Student: The target is a bacterial putative acetyltransferase: MLQITFESPNQPEIIALIADLDAYQLTLYPPEAVYALDVPSLLQPHVKFAVARDAENTIVGCAAVVLYPEYGEVKRMYVKPAVRGLGAAKKLMALLEQAAREAACPVMTLETGPSQPEAIALYQRQGFERCGPFGDYRDDPLSVFMQKRLG

The starting nanobody, numbered sequentially along its chain, is: QVQLVESGGGLVQAGGSLTLSCVASGRPISTYNMGWFRQAPGKEREFVAAITRRGGTTNYADSVKGRFTISRDDAKNTVYLQMNSLKPEETAVYYCAAGQDPPFLEREEYYVYWGQGTQVTVSS

A model of the two together, with the target as the first chain:
Amino acid sequence: MLQITFESPNQPEIIALIADLDAYQLTLYPPEAVYALDVPSLLQPHVKFAVARDAENTIVGCAAVVLYPEYGEVKRMYVKPAVRGLGAAKKLMALLEQAAREAACPVMTLETGPSQPEAIALYQRQGFERCGPFGDYRDDPLSVFMQKRLG
Amino acid sequence: QVQLVESGGGLVQAGGSLTLSCVASGRPISTYNMGWFRQAPGKEREFVAAITRRGGTTNYADSVKGRFTISRDDAKNTVYLQMNSLKPEETAVYYCAAGQDPPFLEREEYYVYWGQGTQVTVSS
Repeated sequence: MLQITFESPNQPEIIALIADLDAYQLTLYPPEAVYALDVPSLLQPHVKFAVARDAENTIVGCAAVVLYPEYGEVKRMYVKPAVRGLGAAKKLMALLEQAAREAACPVMTLETGPSQPEAIALYQRQGFERCGPFGDYRDDPLSVFMQKRLG
Repeated sequence: QVQLVESGGGLVQAGGSLTLSCVASGRPISTYNMGWFRQAPGKEREFVAAITRRGGTTNYADSVKGRFTISRDDAKNTVYLQMNSLKPEETAVYYCAAGQDPPFLEREEYYVYWGQGTQVTVSS
């Protein structure tokens, strides 16, 4: 059974997991198109970092929400291939939404890419819909923006 | 892991020009959004200019639009602030900053790495 909790991102297993996500994204996009947060950025007070662990207490996935007054931005969503199909991404998102609601954020947002149709479909099943750029993001053919009102 | 060192500050007469430089070490700035902030004596630090890591998008404070230009040279790991038509009220310590999250380039709390600052003094 998967256990989903908030944990520090400053762990060797998390650093390795994030490196795997970065390596994957760099196969799809040039480096300047990847809006990744490093570990010092994930440790900021306005960031909530969620971790998924299996029954053997092994870290198998993660995600973060960056909390702004205007919205909560989902970052670093990643689930190891071996545990996909077990609802880890849905459970991670549910915990992030809880943090956003507690912070009175009205909307969850995210940026992903057009070369990740499985991610887009996953987010749509969780109630996200396509939207225009938010914050200081610009329209970009390598970016797909999505939002979900919390309401 | 990223160190930022500003230079190019100094004394200049009103109406004059200065170019500030910020050299980064530790990591390439190609994956960072870069910003300039300033703090005058007795005032809060305020946003001046920012440039995204994709090199095309710049933001400026209204008070400096048309006079200041931010640019970046990723090969030299350096960001610049060209300041023209300087005014005495622009006397301040100028800080270089770096962050990876682009949504709020004008908000200092979202920049993770900061330089020590360089003094700019504009005499009347």

Tutor: All structures and binding effects here are computed, not measured.

Student: What does the first trial, Arg27His with Asp101Tyr, do to binding?

Tutor: Predicted binding holds steady, so neither is kept. Position 27 in CDR1 loses its salt bridge to target Asp38. In CDR3, Tyr101 trades a hydrogen bond to target Tyr68 for broad packing, including target Leu37, His46 and Val66. Binder Arg53 and Leu105 lose hydrogen bonds, so gains and losses may cancel.

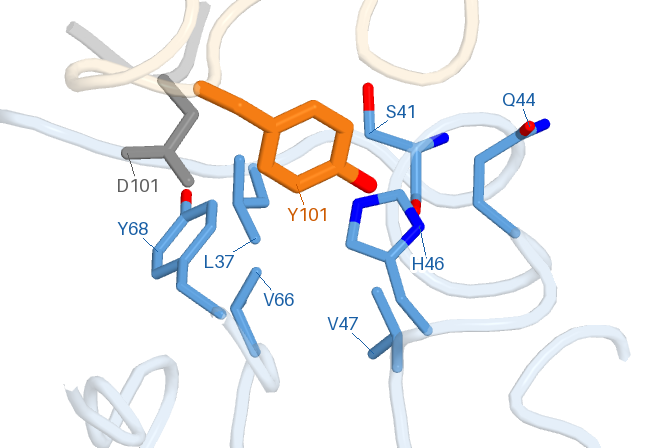
Asp101Tyr near target Leu37, His46, Val66 and Tyr68, with the old side chain gray, the new one orange and target residues blue. Each close-up shows one of several predicted models, with close polar atoms joined by dashes; the text counts only contacts that most of the models share.

Student: What consequence does Tyr110Asn have?

Tutor: Predicted binding becomes stronger, making this the working design. The CDR3 tyrosine lay against target His46 and Tyr68. Asparagine still touches Tyr68 and adds a hydrogen bond to it, while binder Asp101 gains a salt bridge to target Lys75. A compact polar group seems to suit this spot.

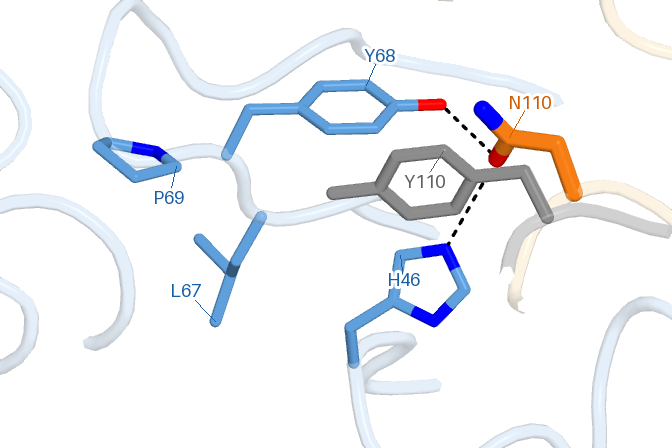
Tyr110Asn beside target His46 and Tyr68.

Student: Is Gln100Asn with Pro102Arg stronger, weaker or unchanged?

Tutor: Far weaker in the prediction, with no reliable bound arrangement. In CDR3, Gln100 lay along target Ala36, Leu37 and Asp38, hydrogen-bonding to the Asp38 backbone, and Pro102 rested on target Tyr35 and Tyr137. This trial cannot apportion the blame.

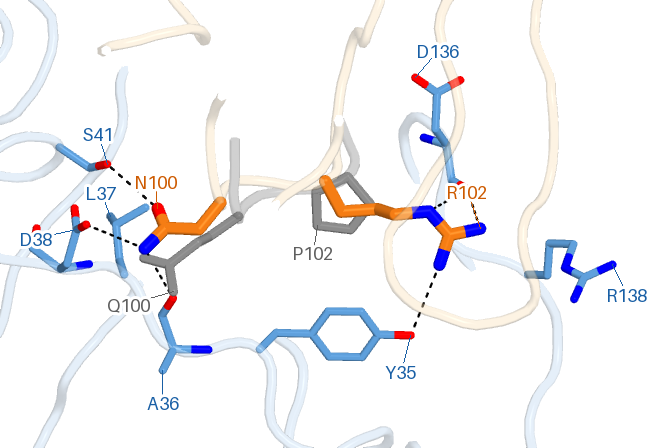
Gln100Asn and Pro102Arg near target Tyr35, Leu37, Asp38 and Asp136.

Student: Would skipping Arg107Lys mean missing a better binder?

Tutor: No, predicted binding falls sharply and the complex cannot be modelled with confidence. Arg107 in CDR3 formed a salt bridge with target Glu70. Lysine keeps the charge, so arginine's reach or shape may matter in this setting.

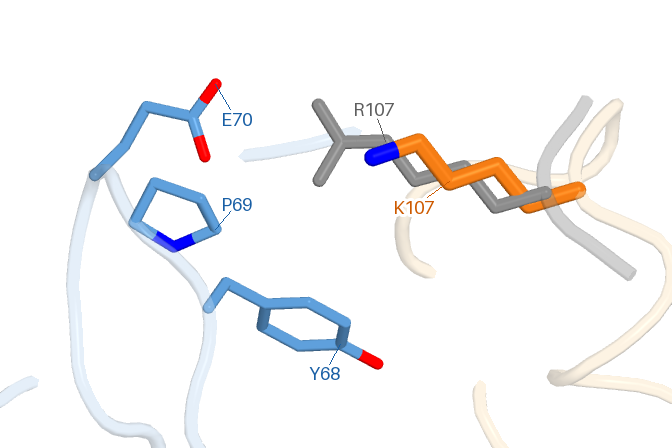
Arg107Lys near target Tyr68 and Glu70.

Student: What do you predict for target engagement with Phe104Asp?

Tutor: Probably much weaker engagement, with no dependable placement. This CDR3 ring packed against target Tyr68, Glu70 and Tyr71. Aspartate removes that surface and brings negative charge toward target Glu70 and Asp136, which could repel it.

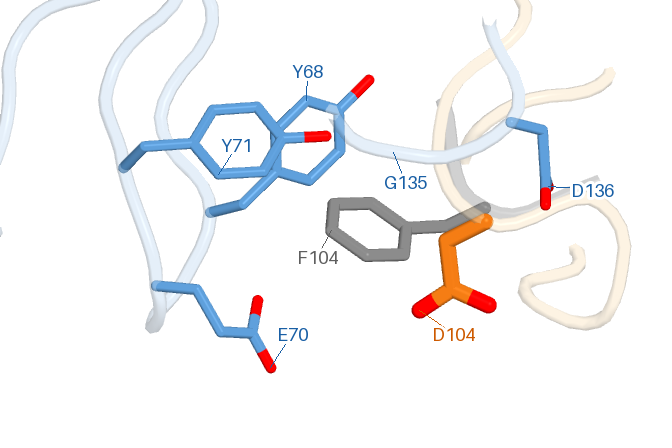
Phe104Asp among target Tyr68, Glu70, Tyr71 and Asp136.

Student: What does Arg107Asn do to the strength of the complex?

Tutor: It is predicted to weaken it greatly, again leaving the binder's position uncertain. Short, neutral asparagine cannot reproduce the salt bridge to target Glu70, and apparently nothing compensates.

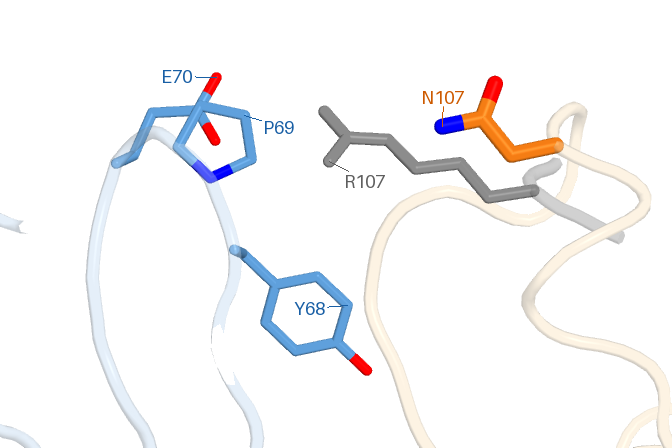
Arg107Asn near target Tyr68 and Glu70.

Student: What does Tyr113Asn do to binding?

Tutor: It weakens predicted binding. Tyr113, at the end of CDR3, hydrogen-bonded to target Asp38. Asparagine makes no lasting contact, probably because it is too short.

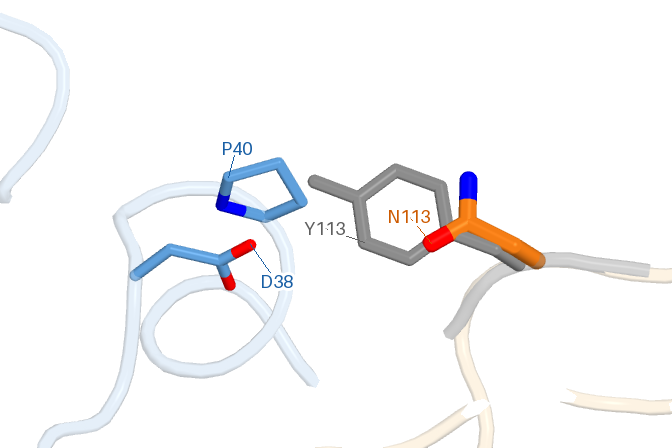
Tyr113Asn near target Asp38 and Pro40.

Student: What follows from Asn110Leu?

Tutor: Modelled binding becomes weaker. Leucine packs against target His46 and Tyr68, much as the original tyrosine did, but cannot keep asparagine's hydrogen bond to Tyr68. Both comparisons suggest that bond is worth more than extra packing.

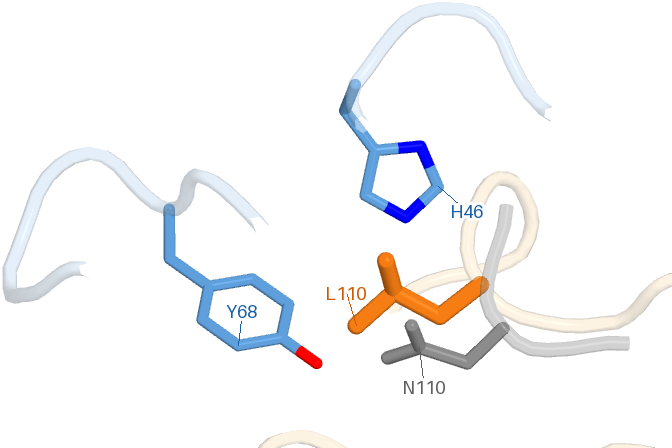
Asn110Leu beside target His46 and Tyr68.

Student: Where does Pro103Gly belong: stronger, weaker or unchanged?

Tutor: Stronger, by prediction, and it joins the working design. This CDR3 proline sat against target Tyr68 and Tyr137. Glycine gives that up, but it and binder Pro102 now form backbone-to-backbone hydrogen bonds with target Asp136. Added flexibility may let the loop settle there, although binder Asp101 loses its salt bridge and Gln100 some packing.

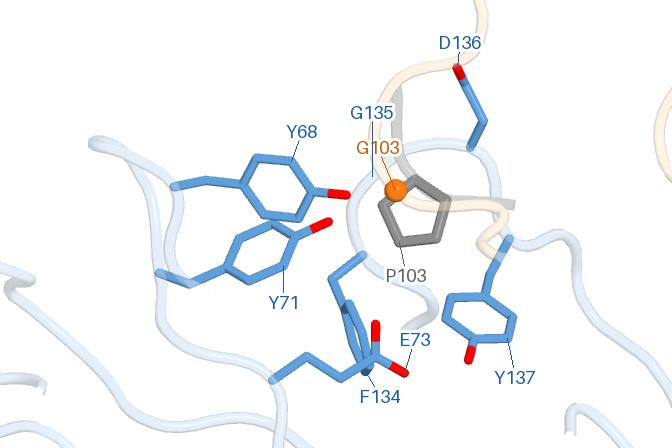
Pro103Gly near target Tyr68, Asp136 and Tyr137.

Student: If I pass over Phe104Tyr with Val112Ile, do I miss a better binder?

Tutor: No, predicted binding declines steeply. Tyr104 gains a hydrogen bond to target Glu70 but stops packing on target Tyr71 and Gly135. In CDR3, Ile112 touches target Pro40, Ser41 and Gln44, just as valine did. These modest shifts hardly explain so large a drop, and either substitution could be responsible.

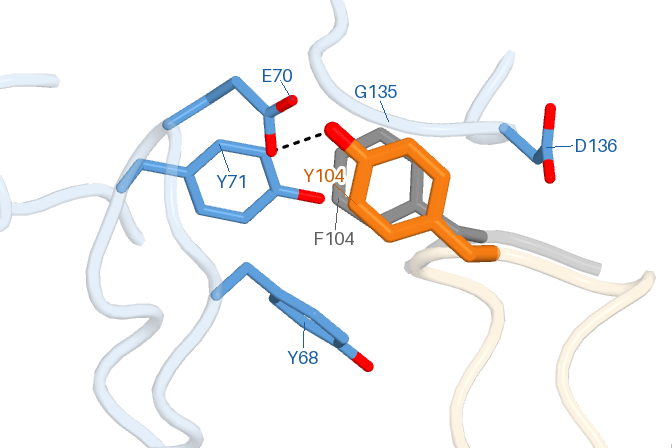
Phe104Tyr near target Tyr68, Glu70 and Tyr71.

Student: How would Pro102Arg alone affect engagement?

Tutor: Weaker engagement is expected. Arginine keeps proline's contacts and adds hydrogen bonds to target Tyr35 and the Asp136 backbone. However, binder Arg53 in CDR2 loses its bonds to the backbone of target Pro31 and Glu32, and binder Thr31 leaves Pro31. A local gain seems to cost the neighbouring loops their hold.

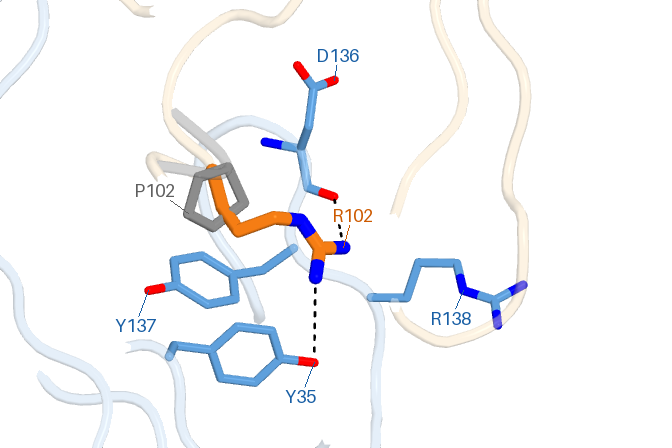
Pro102Arg near target Tyr35, Asp136 and Tyr137.

Student: What does Gly55Pro do to the complex's strength?

Tutor: Nothing notable is predicted, and it is not kept. This CDR2 glycine only grazed target Arg138, and proline makes no consistent contact, so the position looks peripheral.

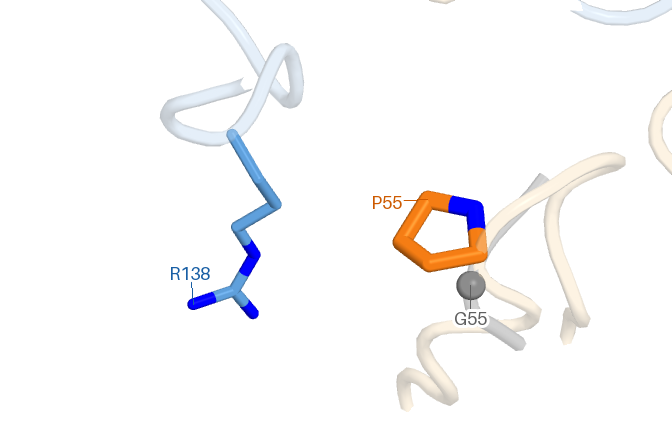
Gly55Pro near target Arg138.

Student: What do Ser30Gly and Thr57Val together do to binding?

Tutor: They weaken it in the prediction. Position 30 in CDR1 loses a faint contact with target Glu32, while Val57 in CDR2 rests more fully on target Arg138. Binder Thr31 and Arg54 lose packing on target Pro31 and Asp140, respectively. The cost may be indirect and cannot be assigned to either substitution.

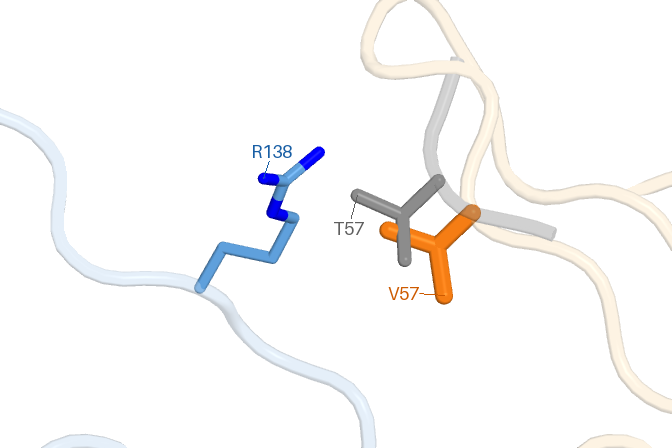
Thr57Val beside target Arg138.

Student: What is the consequence of Phe104Arg with Arg107Met?

Tutor: Predicted binding becomes stronger, and both enter the working design. Arg104 takes over the salt bridge to target Glu70 and still packs on target Tyr68. Met107 lies against target His46 and Tyr68, and binder Asn59 gains a hydrogen bond to target Asp136. Neither substitution earns the credit alone, but Arg107 may have been hard to replace earlier because no other arginine was paired with Glu70.

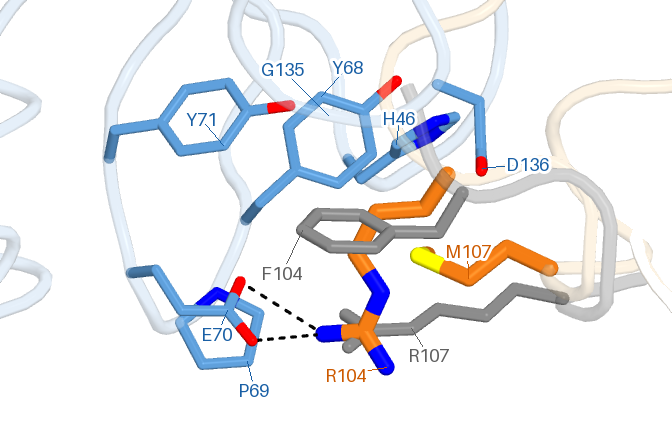
Phe104Arg and Arg107Met around target His46, Tyr68 and Glu70.

Student: How would you sort Asn59Trp with Gln100Ser?

Tutor: As a far weaker predicted binder, with no convincing docked position. Asn59 in CDR2 hydrogen-bonded to target Asp136, and Gln100 held the target's Ala36 to Asp38 stretch. A bulky ring at one site and a shortened side chain at the other could disturb both.

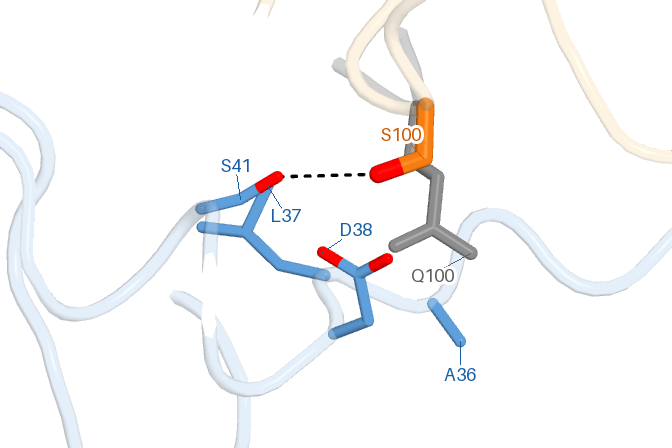
Gln100Ser near target Ala36, Leu37 and Asp38.

Student: Would leaving out Gln100Ser on its own mean missing a better binder?

Tutor: No, predicted binding declines, though less than with the pair, suggesting that Trp59 added harm. Serine hydrogen-bonds to the backbone of target Ala36 but loses glutamine's packing and its bond to the target Asp38 backbone. Length seems to matter here.

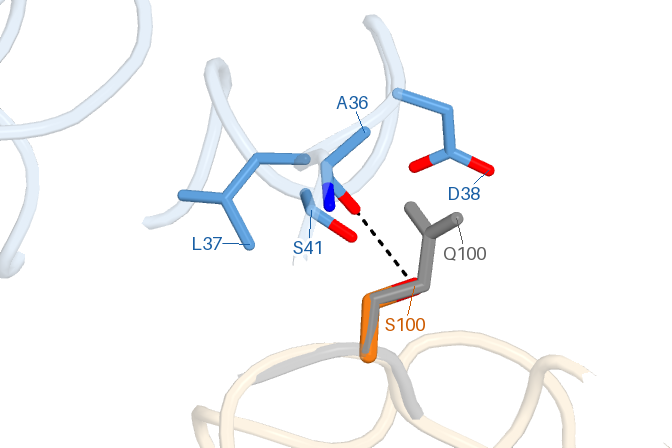
Gln100Ser alone, near target Ala36, Leu37 and Asp38.

Student: What engagement do you expect from Arg53Gly with Pro102Arg?

Tutor: Probably far weaker, with no trustworthy arrangement of the complex. Arg53 hydrogen-bonded to the backbone of target Glu32 and Val34 and packed on target Tyr35, using a side chain that glycine lacks. Pro102Arg, beside the same Tyr35, was already unfavorable in an earlier design, so the loss cannot be pinned on Gly53 alone.

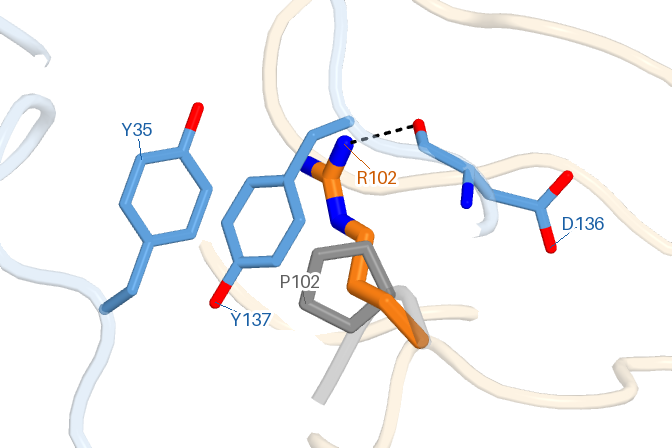
Pro102Arg near target Tyr35, Asp136 and Tyr137.

Student: What does Asp101Asn do to the strength of the complex?

Tutor: It is predicted to weaken it. Asparagine keeps the hydrogen bond to target Tyr68, touches target Leu37 and removes a negative charge near target Glu73, which sounds helpful. Yet binder Arg53, Asn59 and Gly103 lose hydrogen bonds, while new ones form from the backbone of Gly103 and Arg104. The contacts don't clearly explain the decline.

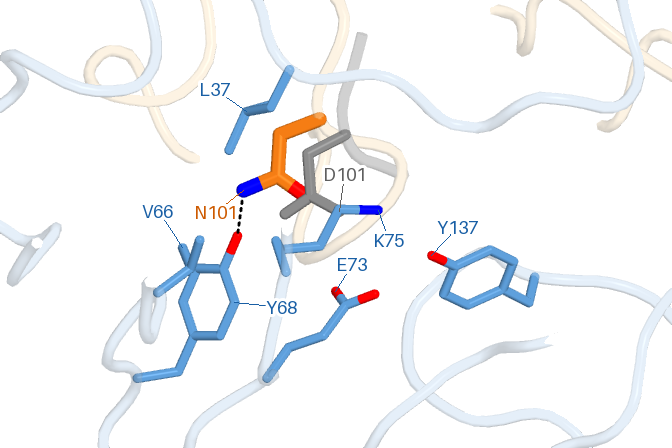
Asp101Asn among target Leu37, Tyr68, Glu73 and Lys75.

Student: Which design is best overall?

Tutor: The one carrying Pro103Gly, Phe104Arg, Arg107Met and Tyr110Asn. It is predicted to bind far better than the start, with moderate confidence in the modelled interface.

Its sequence is: QVQLVESGGGLVQAGGSLTLSCVASGRPISTYNMGWFRQAPGKEREFVAAITRRGGTTNYADSVKGRFTISRDDAKNTVYLQMNSLKPEETAVYYCAAGQDPGRLEMEENYVYWGQGTQVTVSS

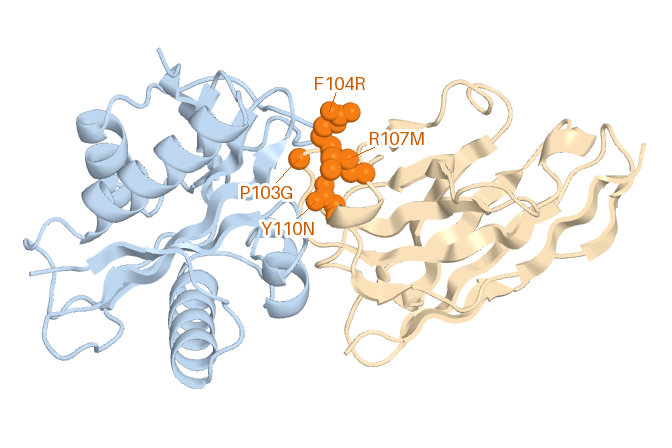
The final complex, with the target pale blue, the binder pale orange and side chains that differ from the start as orange spheres.

Student: What does this target want from a binder?

Tutor: The predictions favor an interface carried mainly by CDR3 around target Tyr68. They favor aspartate at binder position 101 and asparagine at 110 to hydrogen-bond to that tyrosine, and an arginine paired with target Glu70, best placed at 104 with methionine at 107. Proline at 102 and flexible glycine at 103 suit the loop's approach to target Asp136. Along the target's Glu32 to Asp38 stretch, the favored designs keep long side chains that hydrogen-bond: Arg53, Gln100 and Tyr113.

The predictions argue against shortening those side chains, placing an acid at 104, leaving target Glu70 without an arginine, or putting a bulky hydrophobic residue at 110. Extra contacts, like those of Arg102, are not favored when neighbouring loops lose theirs.